The target is a STAS domain-containing protein from Nocardioides.

Target sequence: MSVLSPPPRRPPDLVLGSTPDLVGDDTPGSPGFLLDVRIRFTPSLPVVRLGGELDLDSVHLLTDALDSLNVAHCPADLVLLDLTGVTFCDVAGLRGIDRGAEALARSGRELLLYHVPTCVERLMRLTGIGAGLQQR

Starting minibinder: PPRRRRREEVEILVELEDGSRYGVTVVIERDREGNVVELRLVARAGSVRLVQRIAFEGATDEQIELLARFRARRLARRVAEEEAEAERRR

Predicted complex (target, then binder):
Amino acid sequence: MSVLSPPPRRPPDLVLGSTPDLVGDDTPGSPGFLLDVRIRFTPSLPVVRLGGELDLDSVHLLTDALDSLNVAHCPADLVLLDLTGVTFCDVAGLRGIDRGAEALARSGRELLLYHVPTCVERLMRLTGIGAGLQQR
Amino acid sequence: PPRRRRREEVEILVELEDGSRYGVTVVIERDREGNVVELRLVARAGSVRLVQRIAFEGATDEQIELLARFRARRLARRVAEEEAEAERRR
Repeated sequence: MSVLSPPPRRPPDLVLGSTPDLVGDDTPGSPGFLLDVRIRFTPSLPVVRLGGELDLDSVHLLTDALDSLNVAHCPADLVLLDLTGVTFCDVAGLRGIDRGAEALARSGRELLLYHVPTCVERLMRLTGIGAGLQQR
Repeated sequence: PPRRRRREEVEILVELEDGSRYGVTVVIERDREGNVVELRLVARAGSVRLVQRIAFEGATDEQIELLARFRARRLARRVAEEEAEAERRR
């Protein structure tokens, strides 16, 4: 697996194996996925797109996705969070967006919200959480 | 031609700070041009099984390697936590 050449950390316990075809679970939205996450790496504006329910149980997927930009050494200073597919959001989910923006800011990046659905917009108005987030 | 995607599977062994070790299966899906379009990660500990799927566009192979290691570590930590919680409820 030459594509998995070690990064600077070089963990010595990494185990690589070849395996035959794995069939089955390729359908998006299977019962095991509460929040769908897609990441598009572009040179100027990476996009993290969410679909489904953003809540206490799923917010770690958002956090991990935003952290992935630093882990992958993405050079962009602006990140688009596409909320078009979010069908439900609670206070924990909204706080996750807010914390994600703060974490990005610490690494010199700005978060831009895109297509904020009514469920999120109403929650922002009612709670005041996320009031400083830029929206598109 | 049909939109055939290749799937390959690798195992990443994650060692947590307490010395426990977890195998995380990473299923890598590539398009016909060889670009990674999806990672699916599976971790198990005891009766606990966690699955995570992330779609990608435009990631280089080097970025995918870094992401796979990062995500595997996070998923291993989560499966360990859920196993420990399940044991306390036994």

Every structure and binding effect here is computed, so however believable it looks, it remains a prediction.

## What do R7Y and L66A do?

This mutant outperforms the starting design by a wide margin in silico and becomes the parent. On the binder's first strand, R7 has no lasting contact, while Y7 brushes the target's L14. In the helix, A66 still grazes the target's V71 but no longer reaches H73. The binder also shifts, and these light contacts hardly explain so large a gain.

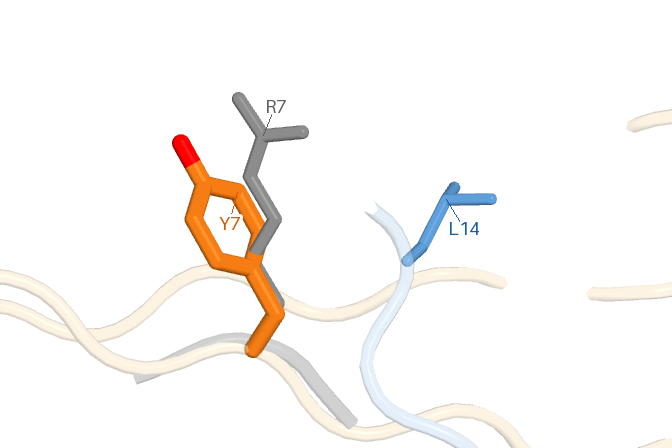
R7Y near the target's L14, with the old binder overlaid on the new pose, the old side chain gray, the new one orange and target residues blue. Only one of the repeated predictions is pictured each time, with dashes for its possible hydrogen bonds; some don't hold up in repeat predictions, and the text doesn't count them.

## What comes of R53A, E57Q and F70R?

Together they badly underperform the parent in silico, with no reliable binding pose. In the parent, R53 on the fourth strand forms a salt bridge with the target's D36, E57 pairs backbones with its I39 and F41, and the helix's F70 rests on its D67 and V71. Changing charge at all these sites may be too disruptive.

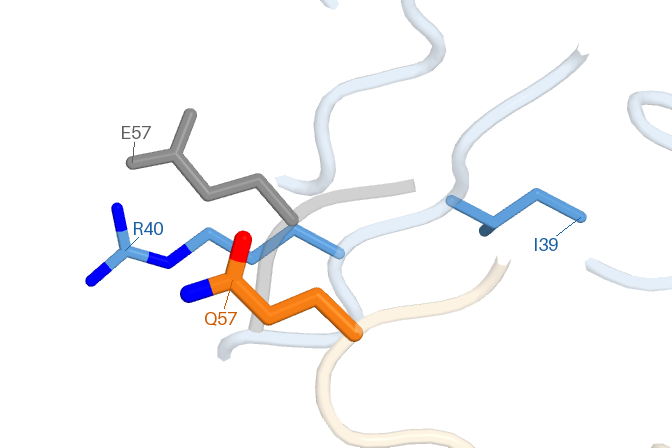
E57Q with the target's I39 and R40.

## How do A55Y, E57M and A59F fare?

The mutant falls far short in silico, and its placement is uncertain. The parent's A55 hydrogen-bonds through its backbone to the target's V37 and I39, E57 continues that pairing, and A59, in the following loop, sits against the target's F41. Where strands lie this close, aromatic rings in place of alanines may not fit.

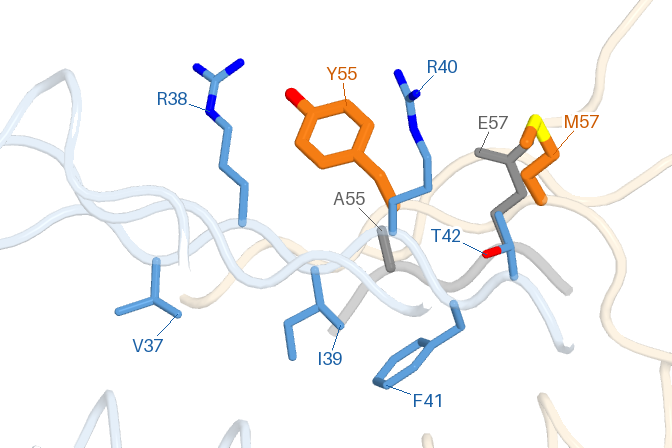
A55Y and E57M along the target's V37 to T42.

## What about E9F, R53W and A55E?

These also underperform heavily in silico, leaving no trustworthy pose. The binder's E9, on the first strand, only skims the target's L14 in the parent. More seems at stake on the fourth strand, where tryptophan cannot replace R53's salt bridge to the target's D36 and glutamate adds bulk at position 55.

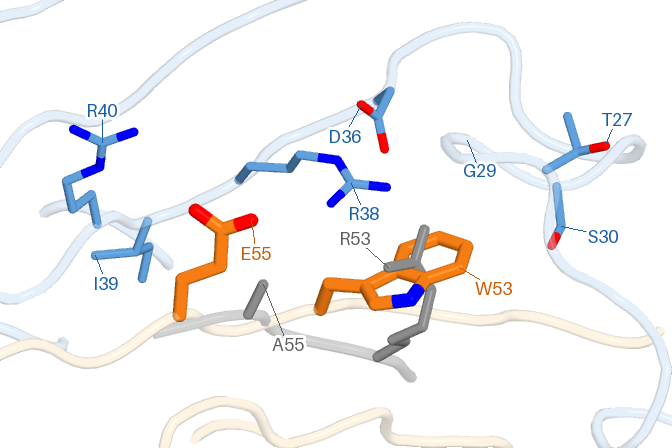
R53W and A55E near target residues including D36, R38, I39 and R40.

## Where do F56L and R74Y lead?

They lead to a steep drop in silico, with no dependable pose. The parent's F56 nestles against the target's I39 and F41, while R74 reaches from the helix to form salt bridges with its D64 and D67. Leucine offers less surface and tyrosine has no positive charge, so either could be responsible.

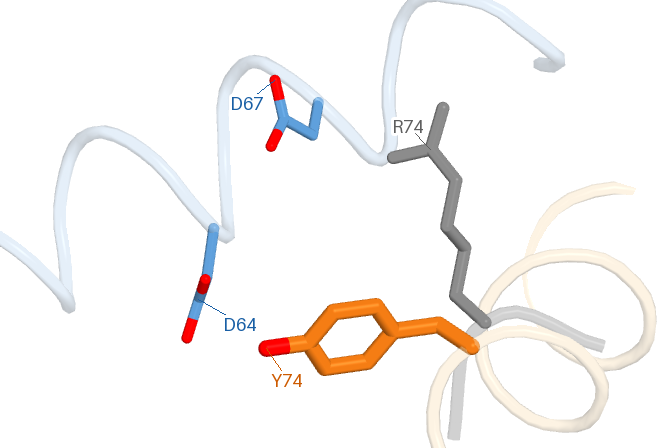
R74Y beside the target's D64 and D67.

## What changes with R49I and E57Q?

The pair underperforms the parent in silico. On the fourth strand, R49 donates a hydrogen bond to the backbone of the target's D21, which isoleucine's side chain cannot do. Q57 keeps the strand pairing and hydrogen-bonds to the target's R40 as the pose shifts. Losing an acid beside that arginine may still carry a cost.

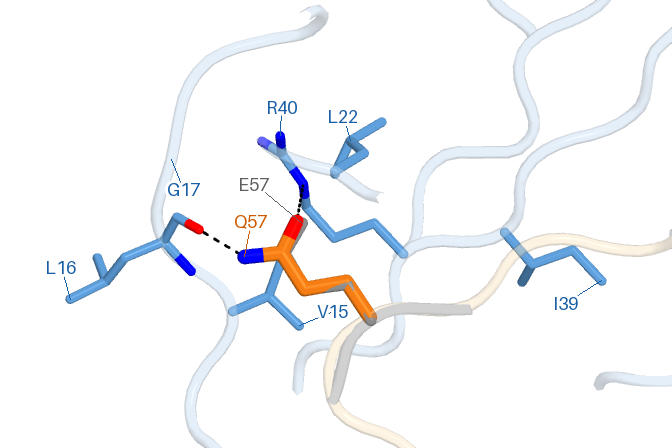
E57Q near the target's I39 and R40, with the old binder overlaid on the new pose.

## What do E9R and F56Y bring?

This mutant outperforms the parent in silico and takes its place. The binder's R9 gives up a faint contact with the target's L14. Y56 keeps the ring against the target's I39 and F41, and now also packs on and hydrogen-bonds to its S68. The pose adjusts, moving the binder's I54 off the target's I39 and onto A65. A hydroxyl that finds a partner while the ring stays packed is an appealing explanation, though F56Y is never tested alone.

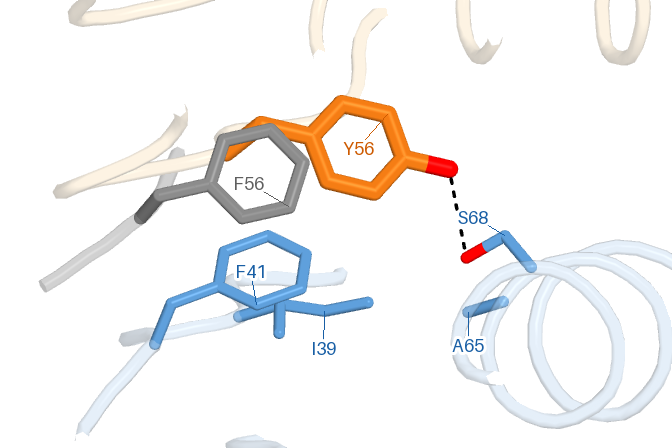
F56Y among the target's I39, F41, A65 and S68.

## How do Y7R and D61E play out?

In silico, they underperform. In the current parent, Y7 pairs backbones with the target's L14 and leans on T19, whereas R7 merely brushes P20 in a shifted pose. Position 61, in the binder's helix, has no stable contact with either acid. The lost tyrosine is therefore the likelier cause, consistent with the first mutant.

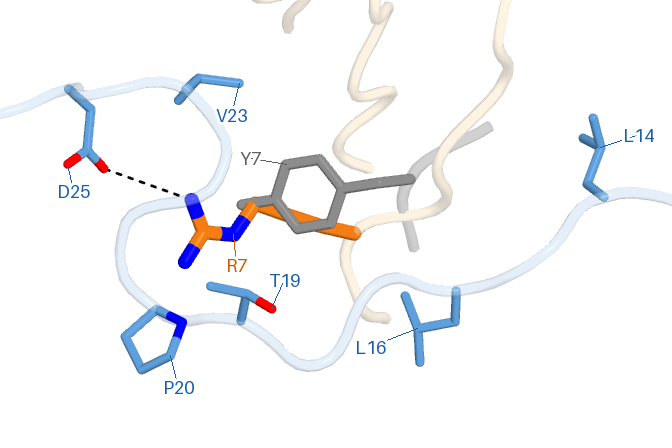
Y7R with target residues including L14, T19 and P20.

## Do V10I and R49K matter?

Hardly: the mutant performs on a par with the parent in silico and is not kept. On the first strand, V10 rests on the target's P6, while I10 just grazes the target's R9. Lysine at binder position 49 drops a glancing contact with the target's D25. These contacts appear peripheral.

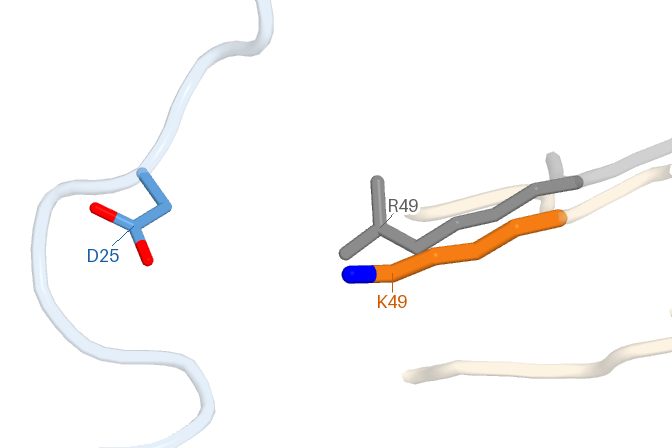
R49K near the target's D25.

## What happens with E8Q and R32D?

The result is about level in silico, so the parent stays. Glutamine loses the packing of the binder's E8 against the target's P11. Position 32, in a binder loop, has no persistent contact before or after, which probably explains why a charge reversal is tolerated there.

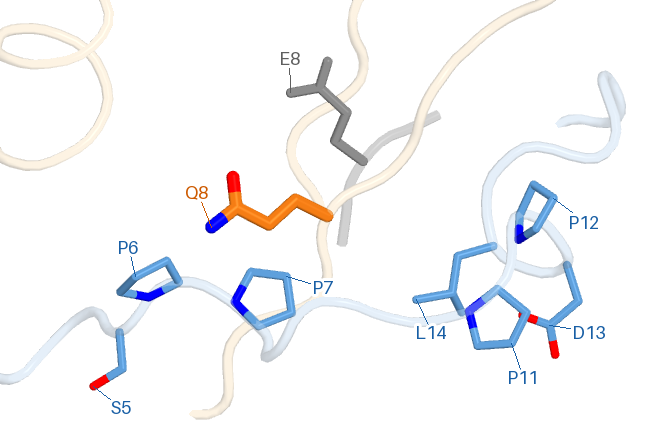
E8Q beside target residues including P11, P12, D13 and L14.

## What is the effect of I54V and F70H?

The mutant underperforms sharply in silico. The binder's I54 touches the target's V37 and A65, but the shorter valine reaches only V37. Likewise, F70 covers D67, S68 and V71 on the target's helix, while the smaller, more polar histidine keeps only V71. The pose shifts, and Y56 stops packing on the target's S68. Thinner packing against this helix is the probable cost.

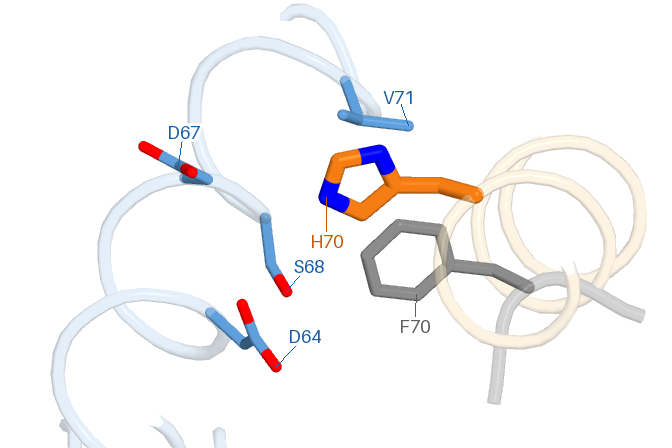
F70H facing the target's D64, D67, S68 and V71.

## How do R53K, A55G and R69E turn out?

They outperform the parent in silico, and all are carried forward. K53 preserves the packing on the target's F33 and the salt bridge to D36, although it sits near the like-charged R38. G55 keeps the backbone pairing with the target's V37 and I39 but stops packing on R38. That target arginine now forms a salt bridge with the binder's E38, which itself lies close to the acidic D36. In the helix, E69 sheds faint contacts with the target's S5 and P6.

Removing the methyl group at position 55 may give the target's R38 room to find its new partner, but the credit cannot be divided.

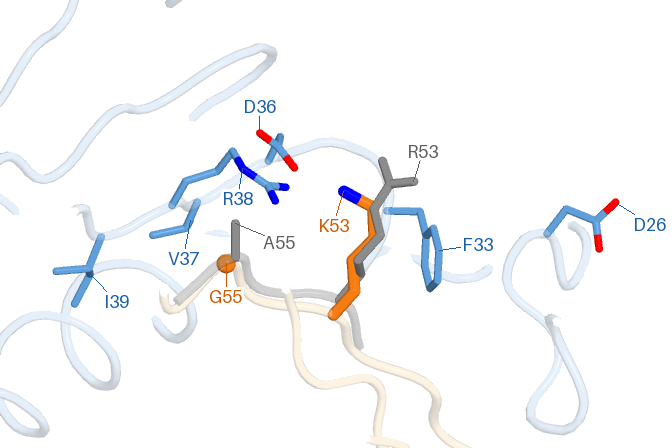
A55G and R53K with target residues including F33, D36, V37, R38 and I39.

## What follows from I54L and E57D?

The mutant roughly matches the parent in silico and is set aside. L54 loses the target's A65 and only skims V37. D57 keeps the strand pairing and moves its salt bridge from the target's R38 to R40. In the shifted pose, new backbone hydrogen bonds to the target's R38 may offset the losses.

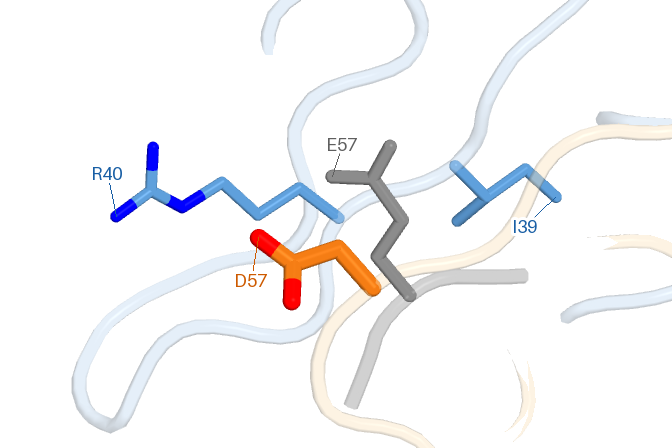
E57D beside the target's I39 and R40, with the old binder overlaid on the new pose.

## What do R40L and E57R do?

The combination underperforms severely in silico, and no convincing pose emerges. The binder's R40, on its third strand, has only a light contact with the target's V23 to lose. E57, however, forms a salt bridge with the target's R38. An arginine here would face the target's R38 and R40, so repulsion is a reasonable suspect.

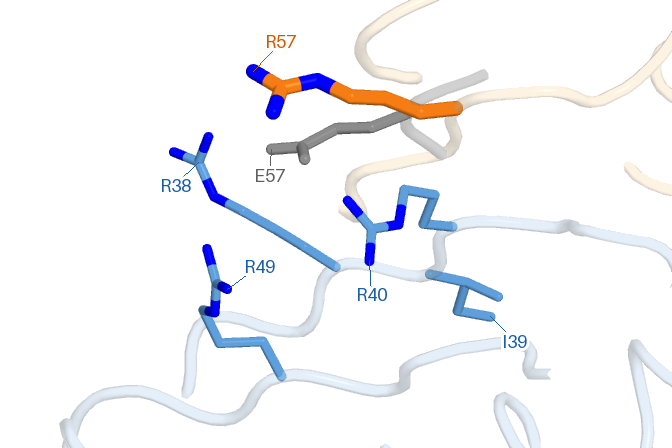
E57R near the target's R38, I39, R40 and R49.

## How do R9W and I54W compare?

They underperform the parent in silico. The binder's W9 rests on the target's P11, as R9 does. W54 adds the target's L61 and D64 to its existing partners, V37 and A65. But the binder moves, breaking the E38 salt bridge to the target's R38 and the Q52 hydrogen bond to its H60. Extra packing may not repay the polar contacts lost.

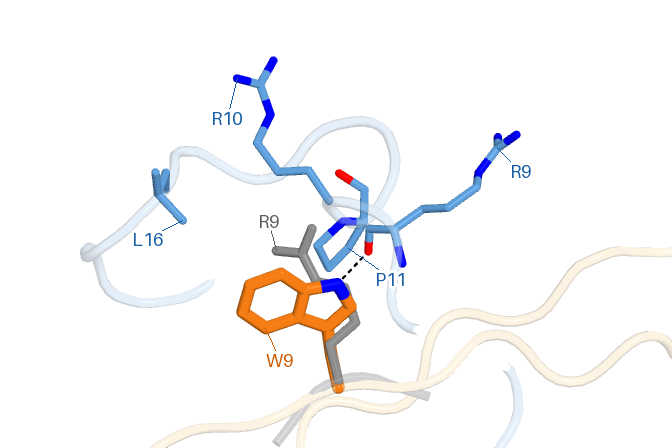
R9W near the target's R9, R10, P11 and L16, with the old binder overlaid on the new pose.

## What about R5Y, E38Q and R40M?

This set falls behind in silico. Binder position 5, in a loop, grazes the target's L16 either way, and M40 settles more firmly on its V23. Neutral Q38 cannot keep the salt bridge to the target's R38, and the binder's K53 loses its own to D36 as the pose shifts. These lost charge pairs plausibly outweigh the added packing.

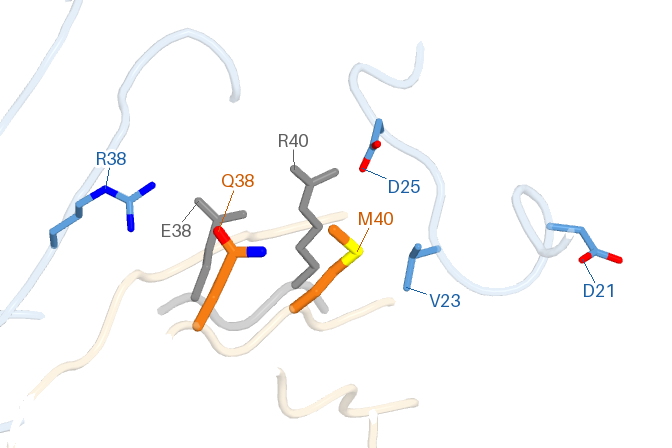
R40M and E38Q with the target's D21, V23, D25 and R38.

## Where do E38D, Q52L and R71K land?

They land far below the parent in silico, without a credible pose. Aspartate shortens the binder's reach toward the target's R38, and leucine cannot reproduce Q52's hydrogen bond to its H60. The helix's R71 only brushes the target's L61, D64 and A65 in the parent, so the other mutations look more suspect.

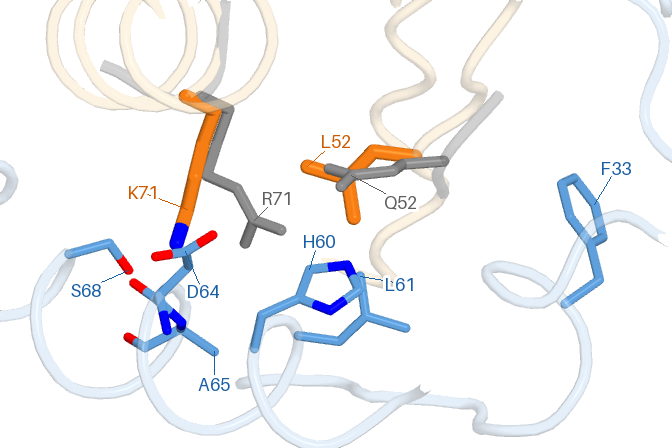
R71K and Q52L near target residues including H60, L61, D64 and A65, with the mutant overlaid on the parent's pose.

## What comes of V51S, G55Y and R78S?

The mutant underperforms by a long way in silico. Serine at 51 gives up packing on the target's F33, and serine at 78, in the helix, loses its H60. Y55 lies against the target's R38, but the backbone bond to V37 disappears, as does the salt bridge from the binder's E38. As before, a large residue at 55 accompanies a large drop, suggesting crowding.

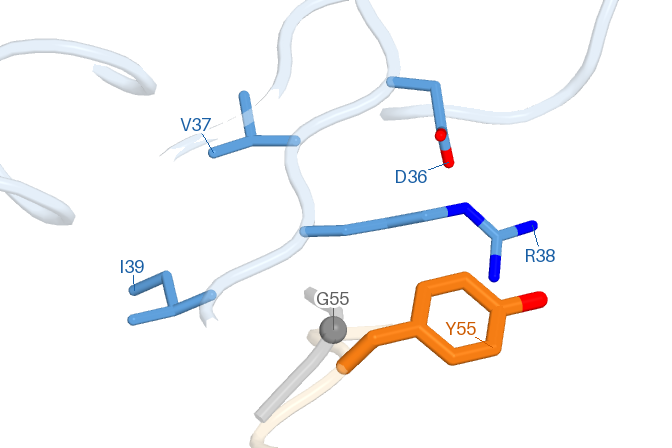
G55Y against the target's D36, V37, R38 and I39.

## How do Q52M and F70Q fare?

In silico, they underperform dramatically. M52 still packs on the target's L61 but loses the hydrogen bond to H60. Q70 retains only the target's V71, much as histidine does. The pose shifts, and the binder's K53 loses its salt bridge to D36. Every replacement for Q52 or F70 comes in a much poorer mutant, though always alongside other mutations.

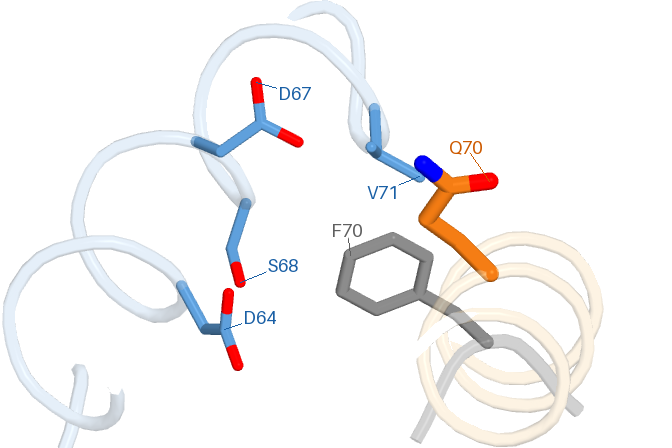
F70Q facing the target's D64, D67, S68 and V71.

## What does this target want?

The best design carries R7Y, E9R, R53K, A55G, F56Y, L66A and R69E. It far outperforms the start in silico, and its interface is predicted with confidence.

Final minibinder: PPRRRRYERVEILVELEDGSRYGVTVVIERDREGNVVELRLVARAGSVRLVQKIGYEGATDEQIEALAEFRARRLARRVAEEEAEAERRR

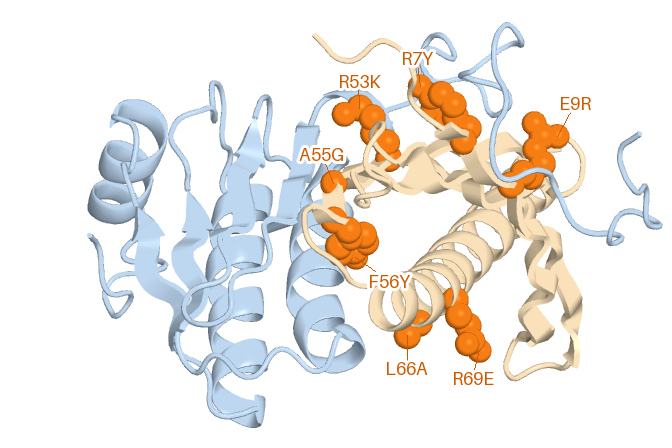
The final complex, with the target pale blue, the binder pale orange and side chains that differ from the start as orange spheres.

The predictions favor a binder strand that pairs with the target's V37, I39 and F41. Along that strand, they favor V51 against the target's F33, Q52 bonding to H60, a positive residue at 53 for D36, and a medium-sized hydrophobic residue at 54. Position 55 does best tiny, 56 as a tyrosine reaching the target's S68, and 57 as an acid facing its R38 or R40. The binder's E38 supplies another partner for the target's R38, and tyrosine appears preferable to arginine at binder position 7.

On the binder's helix, the modelled interface relies on L67 and F70 around the target's V71, R74 for its acidic D64 and D67, and R78 at its H60. Since mutations always come in groups, each preference is an inference. The predictions argue against bulk at 55, a positive charge at 57, polar replacements for F70, and giving up salt bridges or hydrogen bonds for extra hydrophobic surface.